# Binder edits at the interface with a Burkholderiales DUF3396 domain-containing protein

Target sequence: MDKLIVTRLLELVEPLVALSISHLTATTRQKLANDDLSVNVYPNDHGGFVYVGAPPYTVPAENDMATIFEAARLAGIVWLKFDSDAAIVDGLPIFEETDPL

Starting binder sequence: SEREEITFEVTREEAEAFLRDREGQMVVARKLAELAEGFIPGDKERYLKRDPLQFMRALLFSLRFNGYNVKIEIID

Modelled complex:
Amino acid sequence: MDKLIVTRLLELVEPLVALSISHLTATTRQKLANDDLSVNVYPNDHGGFVYVGAPPYTVPAENDMATIFEAARLAGIVWLKFDSDAAIVDGLPIFEETDPL
Amino acid sequence: SEREEITFEVTREEAEAFLRDREGQMVVARKLAELAEGFIPGDKERYLKRDPLQFMRALLFSLRFNGYNVKIEIID
């Protein structure tokens, strides 16, 4: 019984992908840092964790995020970790820190 | 090198409450947030009210990315 309870607490692990914060516009990065995204985010010093979810999916209001969410949904990814030190993903747009929108 | 292990102790009563309802989830999530102090900066009560299970998953991800594996132990 104890092992079953512990297992259920741990087996709720959901798929996550880490990717560069460079895939977000400067405006979206600021919203991420301020916990002001249209989707749930848990910001930290280098980016943050963003919940993509499971069906029914929420479409982010931020266009750059929405593009990433669509790819994540097709790949079965439930969480995104944005990080200044994480890898660039081929095929996604890249934005400089000083870019206006 | 190998990831460090950190033990998250949960009483049987807390674990049973966790499986039962959202109030139990809030209690366990708050305990995990205390153990993982500083690993998700910001307003913990805001995150708990948003979704205690989702916040727990974010905390576990942050610990893992910072080199910790969490071992959950049930205590009496």
């Amino acid at each position: 019984m104890d092992k079953l309870i512990v297992t259920r607490l741990l087996e709720l692990v959901e798929p996550l992908v880490a990717l560069s914060i460079s895939h977000l516009t400067a405006t979206t990065r600021q919203k991420l840092a301020n916990d002001d995204l249209s989707v749930n985010v848990y910001p930290n010093d280098h980016g943050g964790f963003v919940y993509v979810g499971a069906p029914p999916y929420t479409v982010p209001a931020e266009n750059d995020m929405a593009t990433i969410f669509e790819a994540a949904r097709l790949a079965g990814i439930v969480w995104l970790k944005f990080d200044s030190d994480a890898a660039i993903v081929d095929g996604l747009p890249i934005f400089e820190e000083t870019d206006p929108l | 090198s190998e990831r460090e292990e950190i033990t998250f102790e949960v009483t049987r009563e807390e674990a049973e409450a966790f499986l039962r309802d959202r109030e139990g989830q809030m209690v366990v999530a708050r305990k995990l947030a205390e153990l993982a102090e500083g690993f998700i900066p910001g307003d913990k009560e805001r995150y708990l009210k948003r979704d205690p299970l989702q916040f727990m998953r974010a905390l576990l991800f942050s610990l893992r990315f910072n080199g910790y594996n969490v071992k959950i132990e049930i205590i009496d």

All structures and changes in binding described here were predicted by computation, not measured.

## Helix 4 and the target's aromatic strand residues

R57M+F61Y+V70Y left predicted affinity about level with the starting design, which remained the parent. On binder helix 4, M57 stayed against target L12 and W79 and reached V13, but lost arginine's salt bridge to E14 and hydrogen bond to the L12 backbone. Binder Y61 added a hydrogen bond to the target's E14 backbone, while Y70, on strand 2, only grazed target V13. Gains and losses may have cancelled.

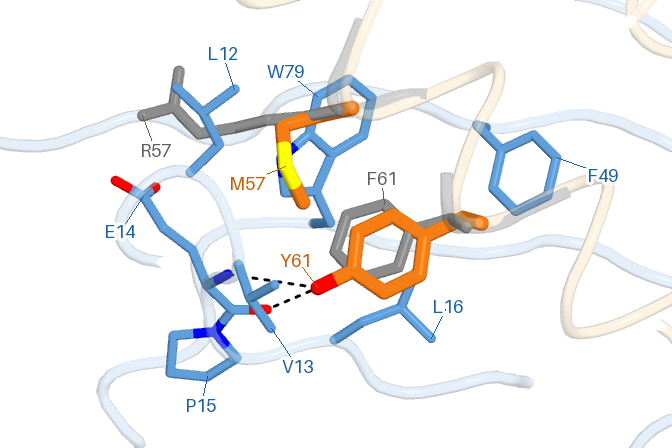
F61Y and R57M near target L12, E14, L16, F49 and W79, with old side chains gray, new ones orange and target residues blue. In every panel, a dashed line is a polar contact in that particular model; the text counts only contacts that most of the models share.

A29V+Q54R+F65L decreased predicted affinity sharply. In the parent, Q54 hydrogen-bonded to target N40 and Y42 and lay against Y51 and W79. Binder F65 met target L16, F49 and K81, whereas A29, on helix 2, had no lasting contact. The mutant could not be placed reliably on the target, and although the helix 4 edits were the likelier causes, neither was isolated.

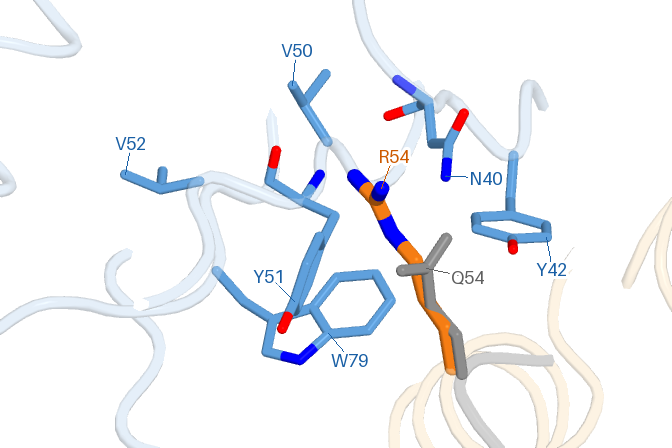
Q54R, overlaid on the parent's pose, with target N40, Y42, Y51 and W79.

F55M, also on helix 4, had a strongly negative predicted effect. The parent's phenylalanine rested against target Y42, and with methionine no dependable complex emerged. A flexible chain may have been a poor substitute for a flat, rigid ring.

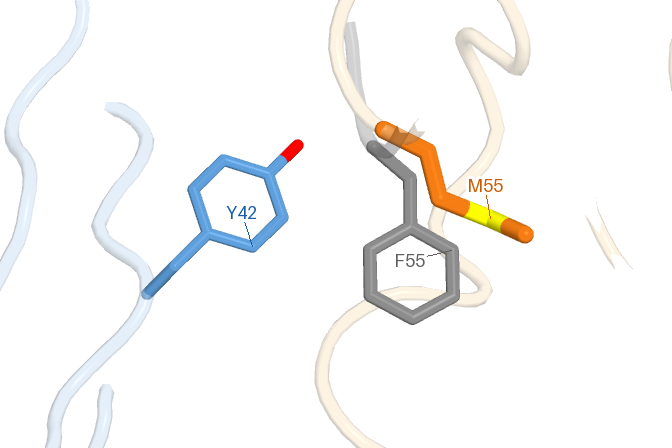
F55M, overlaid on the parent's pose, beside target Y42.

With F55L, predicted affinity again decreased steeply, and the binding arrangement was uncertain. Leucine and methionine are both hydrophobic, so the pair of results suggested that the aromatic shape mattered, either against target Y42 or within the binder's own fold.

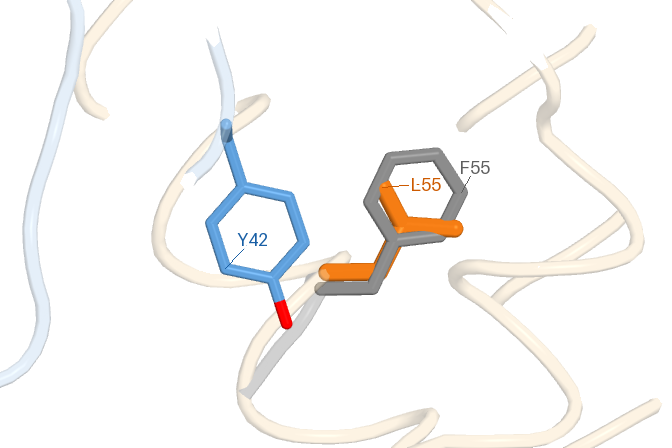
F55L beside target Y42.

Q54Y produced a large decrease in predicted affinity. No trustworthy geometry was available to show the new contacts. Glutamine's amide can both donate and accept hydrogen bonds, and a bulky ring probably could not reproduce its fit among target N40, Y42, Y51 and W79.

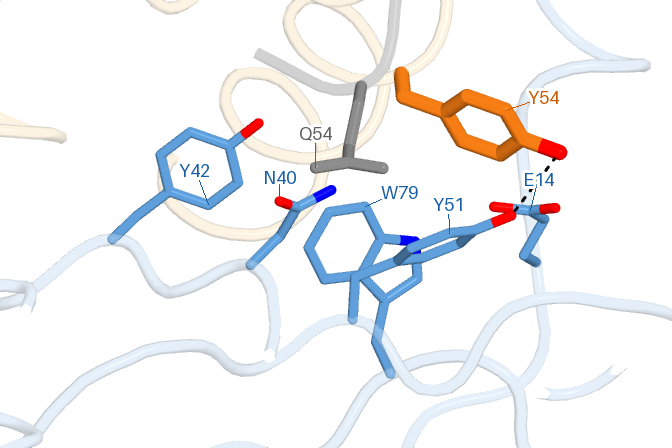
Q54Y among target N40, Y42, Y51 and W79.

For A15L+F61Y, the predicted effect was strongly negative, and the complex was poorly defined. The parent's A15, on helix 1, had only brushed target I5, while its F61 lay against target L16, F49 and W79. Because F61Y had appeared earlier without a net penalty, crowding by the larger L15 was a plausible but unproven cause.

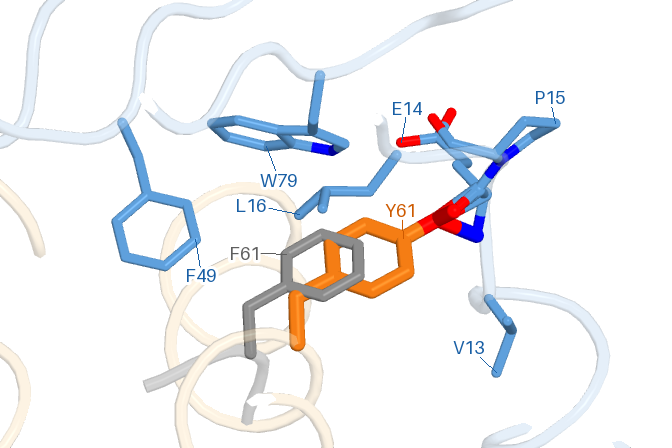
F61Y with target E14, L16, F49 and W79.

## Strand 2 and helix 3

I72V increased predicted affinity, and this mutant became the parent. On binder strand 2, isoleucine had contacted V6, L9 and L10 of the target's N-terminal helix, whereas valine kept only L10. Valine preserves the branched, hydrophobic character that suits a strand, but the reduced contact did not explain the gain.

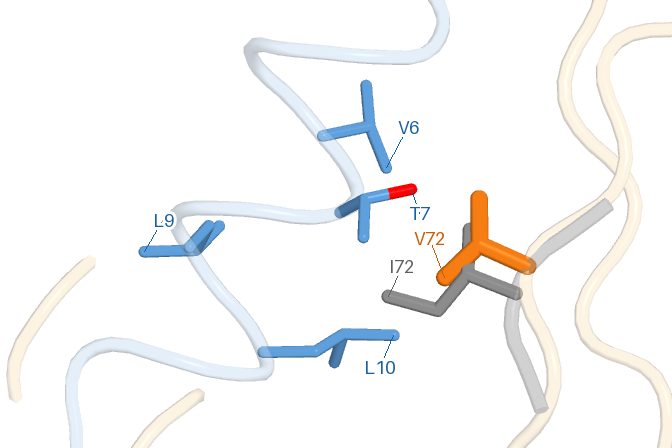
I72V facing target V6, T7, L9 and L10.

Y47R, on helix 3, decreased predicted affinity greatly relative to the new parent. The binder's tyrosine had leaned against target Y42, and the mutant had no well-defined placement. Arginine removed a ring and introduced a charge near binder R46 and R50, and either change might have disturbed this patch.

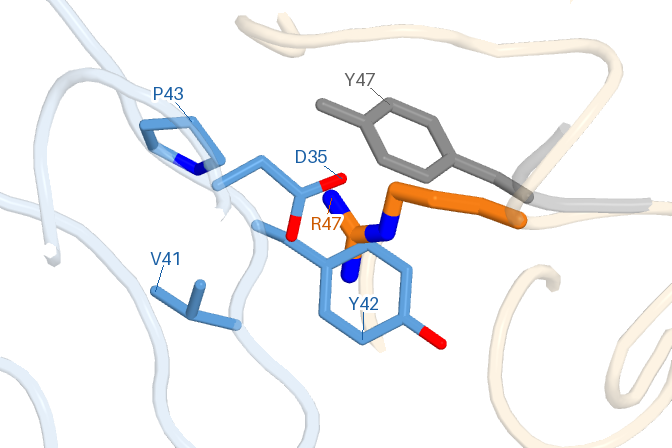
Y47R, superimposed on the parent's pose, with target D35, V41, Y42 and P43.

The predicted effect of Y47F+I74V was large and negative. In the parent, Y47 met target Y42 and I74, on strand 2, met target K3 and V6, but the mutant's contacts could not be established. Both edits were conservative, removing a hydroxyl and a methyl group respectively, and their contributions could not be separated.

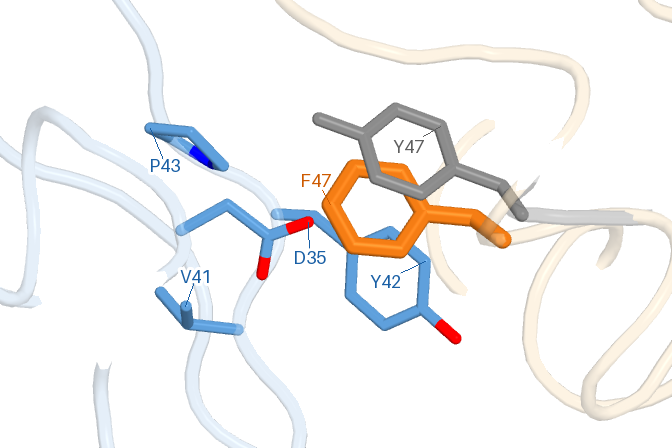
Y47F, superimposed on the parent's pose, with target D35, V41, Y42 and P43.

## Polar contacts from target D35 to D45

L19S+Q54T brought a steep decrease in predicted affinity. On binder helix 1, L19 had contacted target M1 and I5, whereas serine only skimmed I5. Binder T54 kept the hydrogen bonds to target N40 and Y42 but no longer nestled against those residues. New hydrogen bonds from binder R50 to target N40 and from binder F55 to target Y42 did not rescue the mutant. Lost packing at either shortened side chain could have been responsible.

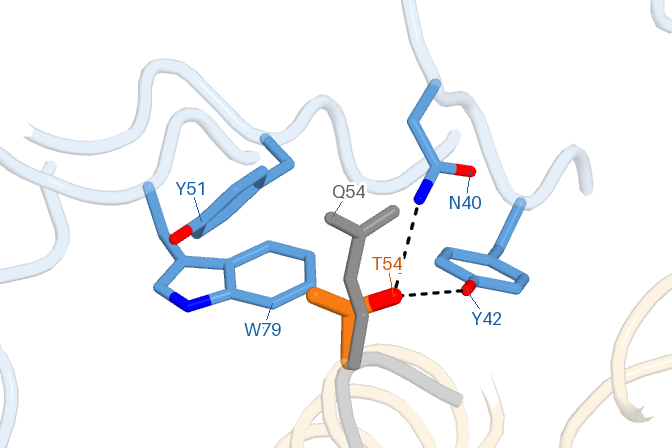
Q54T among target N40, Y42, Y51 and W79.

E2N+P41K+S62A had a positive predicted effect, and all three edits were carried forward. In a binder loop, K41 retained proline's contact with target N44 and added a salt bridge to D45 and a backbone-to-backbone hydrogen bond with P43. Unlike proline, lysine offers a charge and a backbone NH, making it a plausible contributor, though it was not tested alone. Binder A62 touched target F49 as serine had, and position 2 remained without stable contact. Elsewhere, binder R50 gained a hydrogen bond to target N40, and binder I40 lost contact with target F49.

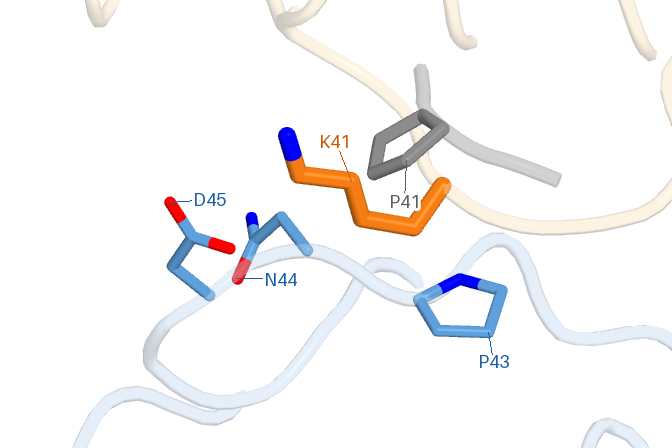
P41K alongside target P43, N44 and D45.

Predicted affinity decreased sharply with R50L+A62Y, for which no reliable binding mode was found. On helix 3, R50 had formed a salt bridge with target D35 and hydrogen bonds to N40 and the V41 backbone, none of which a leucine side chain can make. Tyrosine at binder position 62 may also have been too large for the space beside target F49.

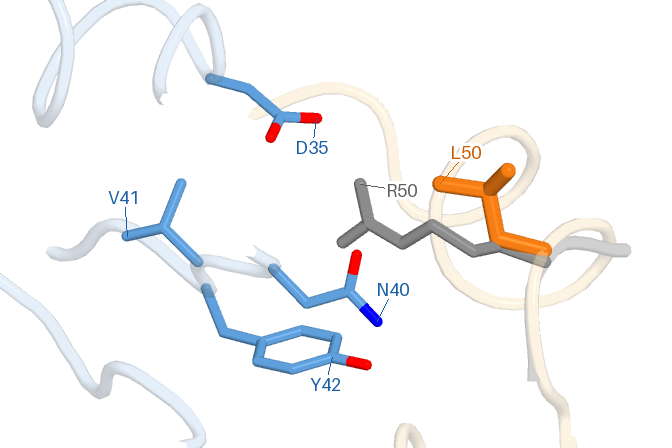
R50L, laid onto the parent's pose, with target D35, N40, V41 and Y42.

D21S+R46K+F61H made no appreciable difference to predicted affinity and was not retained. On helix 3, K46 preserved the salt bridge to target D35, and on helix 4, H61 preserved the contacts with target L16, F49 and W79. Binder loop position 21 made no persistent contact in either form. Keeping a positive charge and a flat ring appeared sufficient here.

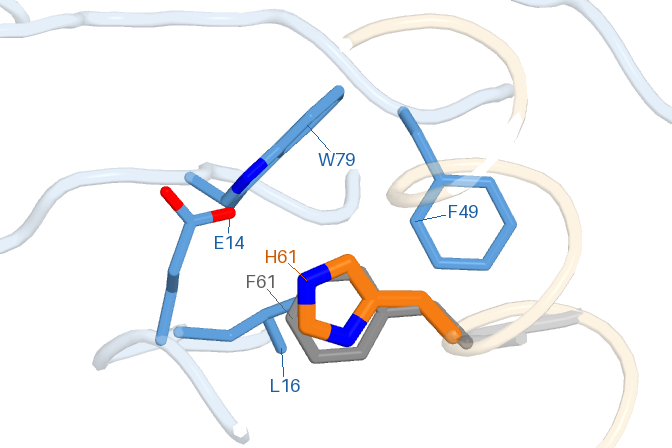
F61H with target E14, L16, F49 and W79.

## The surroundings of target W79 and Y42

With R12E+R57Q, predicted affinity increased, and both edits passed into the parent. Binder Q57 gave up the salt bridge to target E14 and hydrogen bonds to the L9 and L12 backbones, instead hydrogen-bonding to W79 while lying against it. A neutral amide may have suited the tryptophan's ring NH. Binder position 12 had no regular contact in the parent or the mutant, but its charge reversal could have acted at a distance, so the credit remained unassigned.

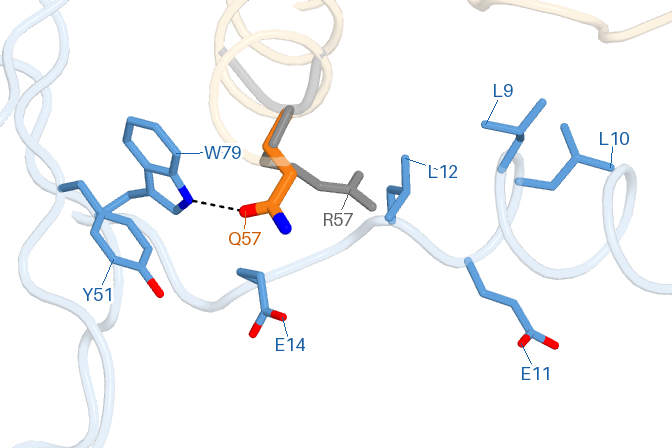
R57Q near target L9, L12, E14 and W79.

Q54L had a strongly negative predicted effect. Leucine still lay against target N40, Y42, Y51 and W79, but the hydrogen bonds to N40 and Y42 were gone. As a single edit of similar size, it gave the clearest indication that this site needed polar bonding as well as a close fit.

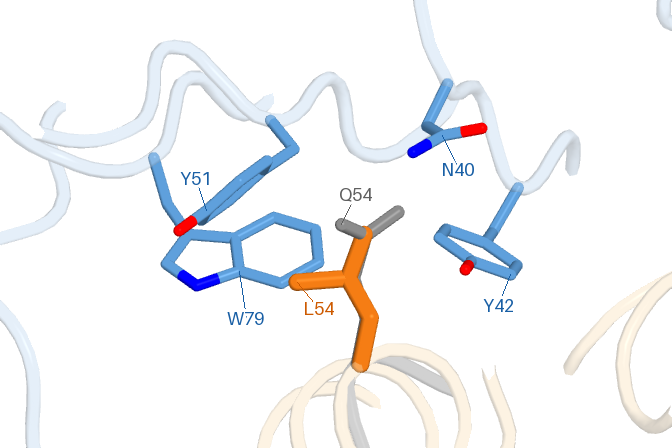
Q54L among target N40, Y42, Y51 and W79.

K41R+Y47I led to a large decrease in predicted affinity. Binder R41 kept lysine's interactions with target P43, N44 and D45 and added packing against D45, while binder I47 still met target Y42. Binder R46 lost its hydrogen bond to the target's D35 backbone. These modest differences did not account for the size of the decrease, although it matched the other mutants that replaced Y47.

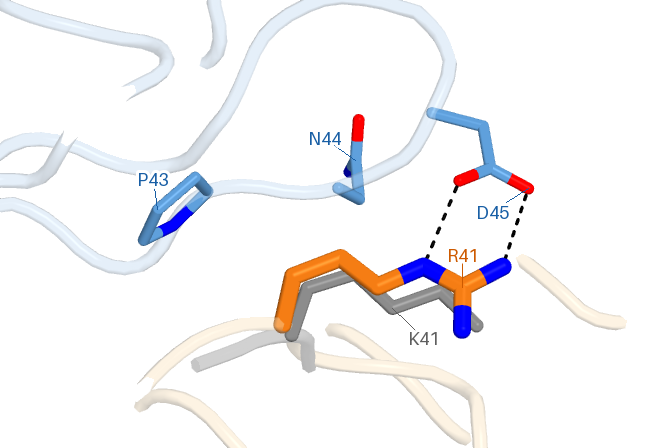
K41R alongside target P43, N44 and D45.

The predicted effect of Q57K+F61H was roughly neutral, so the parent was kept. Binder K57 exchanged the hydrogen bond to target W79 for bonds to the L9 and L12 backbones, and binder H61 bonded to the target's E14 backbone. Binder L60, R64 and F65 also gained contacts with target L10, V13 and A18, respectively. A more extensive interface thus did not ensure stronger predicted binding.

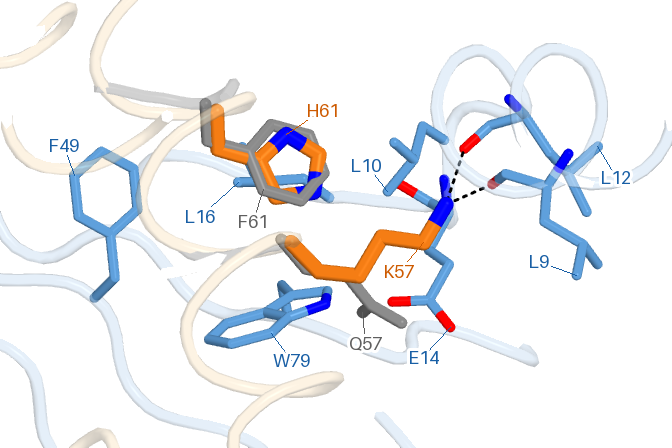
F61H and Q57K with target L9, L12, E14, L16, F49 and W79.

## Helix 1 and the target's N-terminal helix

F18L left predicted affinity essentially unchanged and was not adopted. The binder's phenylalanine had only a glancing contact with target L9, and leucine made similarly faint ones with V6 and L10. Binder V72 gained a contact with target E11. Position 18 seemed peripheral enough to accept either hydrophobic side chain.

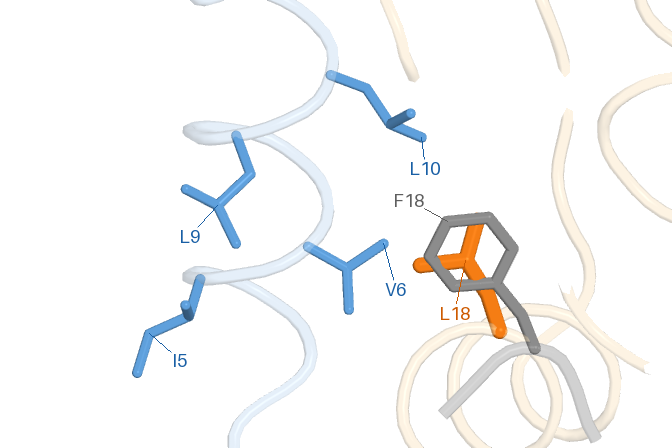
F18L facing target I5, V6, L9 and L10.

L19Y+F55I+I74F decreased predicted affinity greatly and left the binder's placement unresolved. In the parent, L19 had lightly touched target D2 and I5, I74 had grazed target V6, and F55 had rested on target Y42. The earlier single edits at position 55 made F55I a likely cause, although the added rings could also have caused crowding.

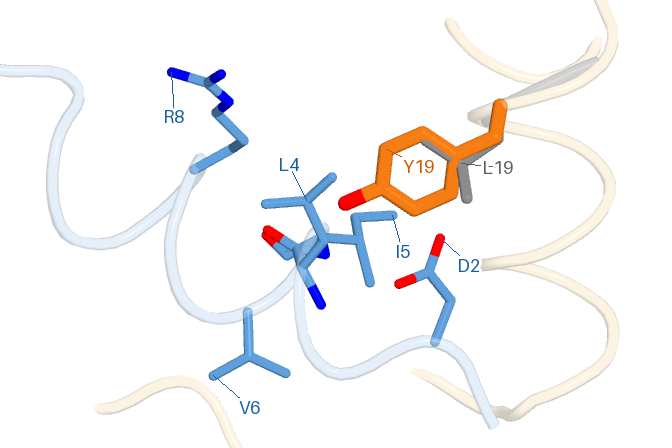
L19Y, laid onto the parent's pose, with target D2, I5, V6 and R8.

## The complete interface

The best design carried E2N+R12E+P41K+R57Q+S62A+I72V. Its predicted affinity was far higher than that of the starting design, and its interface was modelled with confidence.

Final binder sequence: SNREEITFEVTEEEAEAFLRDREGQMVVARKLAELAEGFIKGDKERYLKRDPLQFMQALLFALRFNGYNVKVEIID

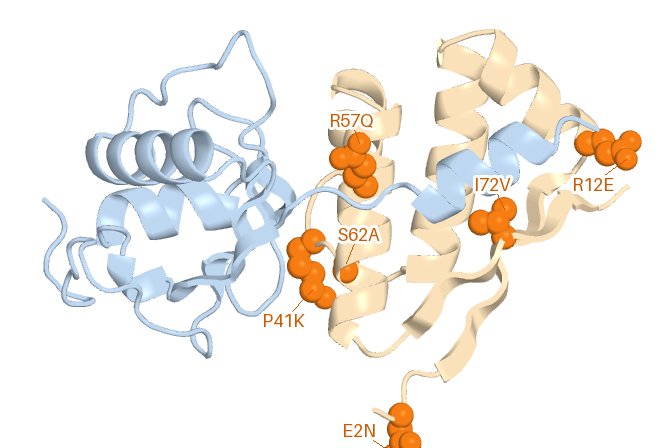
The final complex, with the target pale blue, the binder pale orange and side chains that differ from the start as orange spheres.

The predictions favored a binder centered on target Y42 and W79. At binder position 54 they preferred glutamine, which combined close packing with hydrogen bonds to target N40 and Y42. They also favored the binder's aromatic F55 and Y47 against target Y42. Binder F61 and F65 covered target L16 and F49, with histidine tolerated at 61 in combination with other edits, and small alanines at 58 and 62 completed that face of helix 4.

Around this center, the favored designs placed positive side chains opposite the target's acidic loops: R50 and arginine or lysine at 46 for target D35, and K41 for target D45. Valine was preferred to isoleucine at binder position 72, beside target L10, and binder Q57 supplied an amide for target W79. The support for K41, Q57 and A62 came only from combined edits.

The predictions argued most clearly against replacing binder Y47, Q54 or F55, since every mutant that did so fared much worse. Removing the charge at 50 and adding bulk at 15 or 62 were also suspect, though none of these changes was tested alone.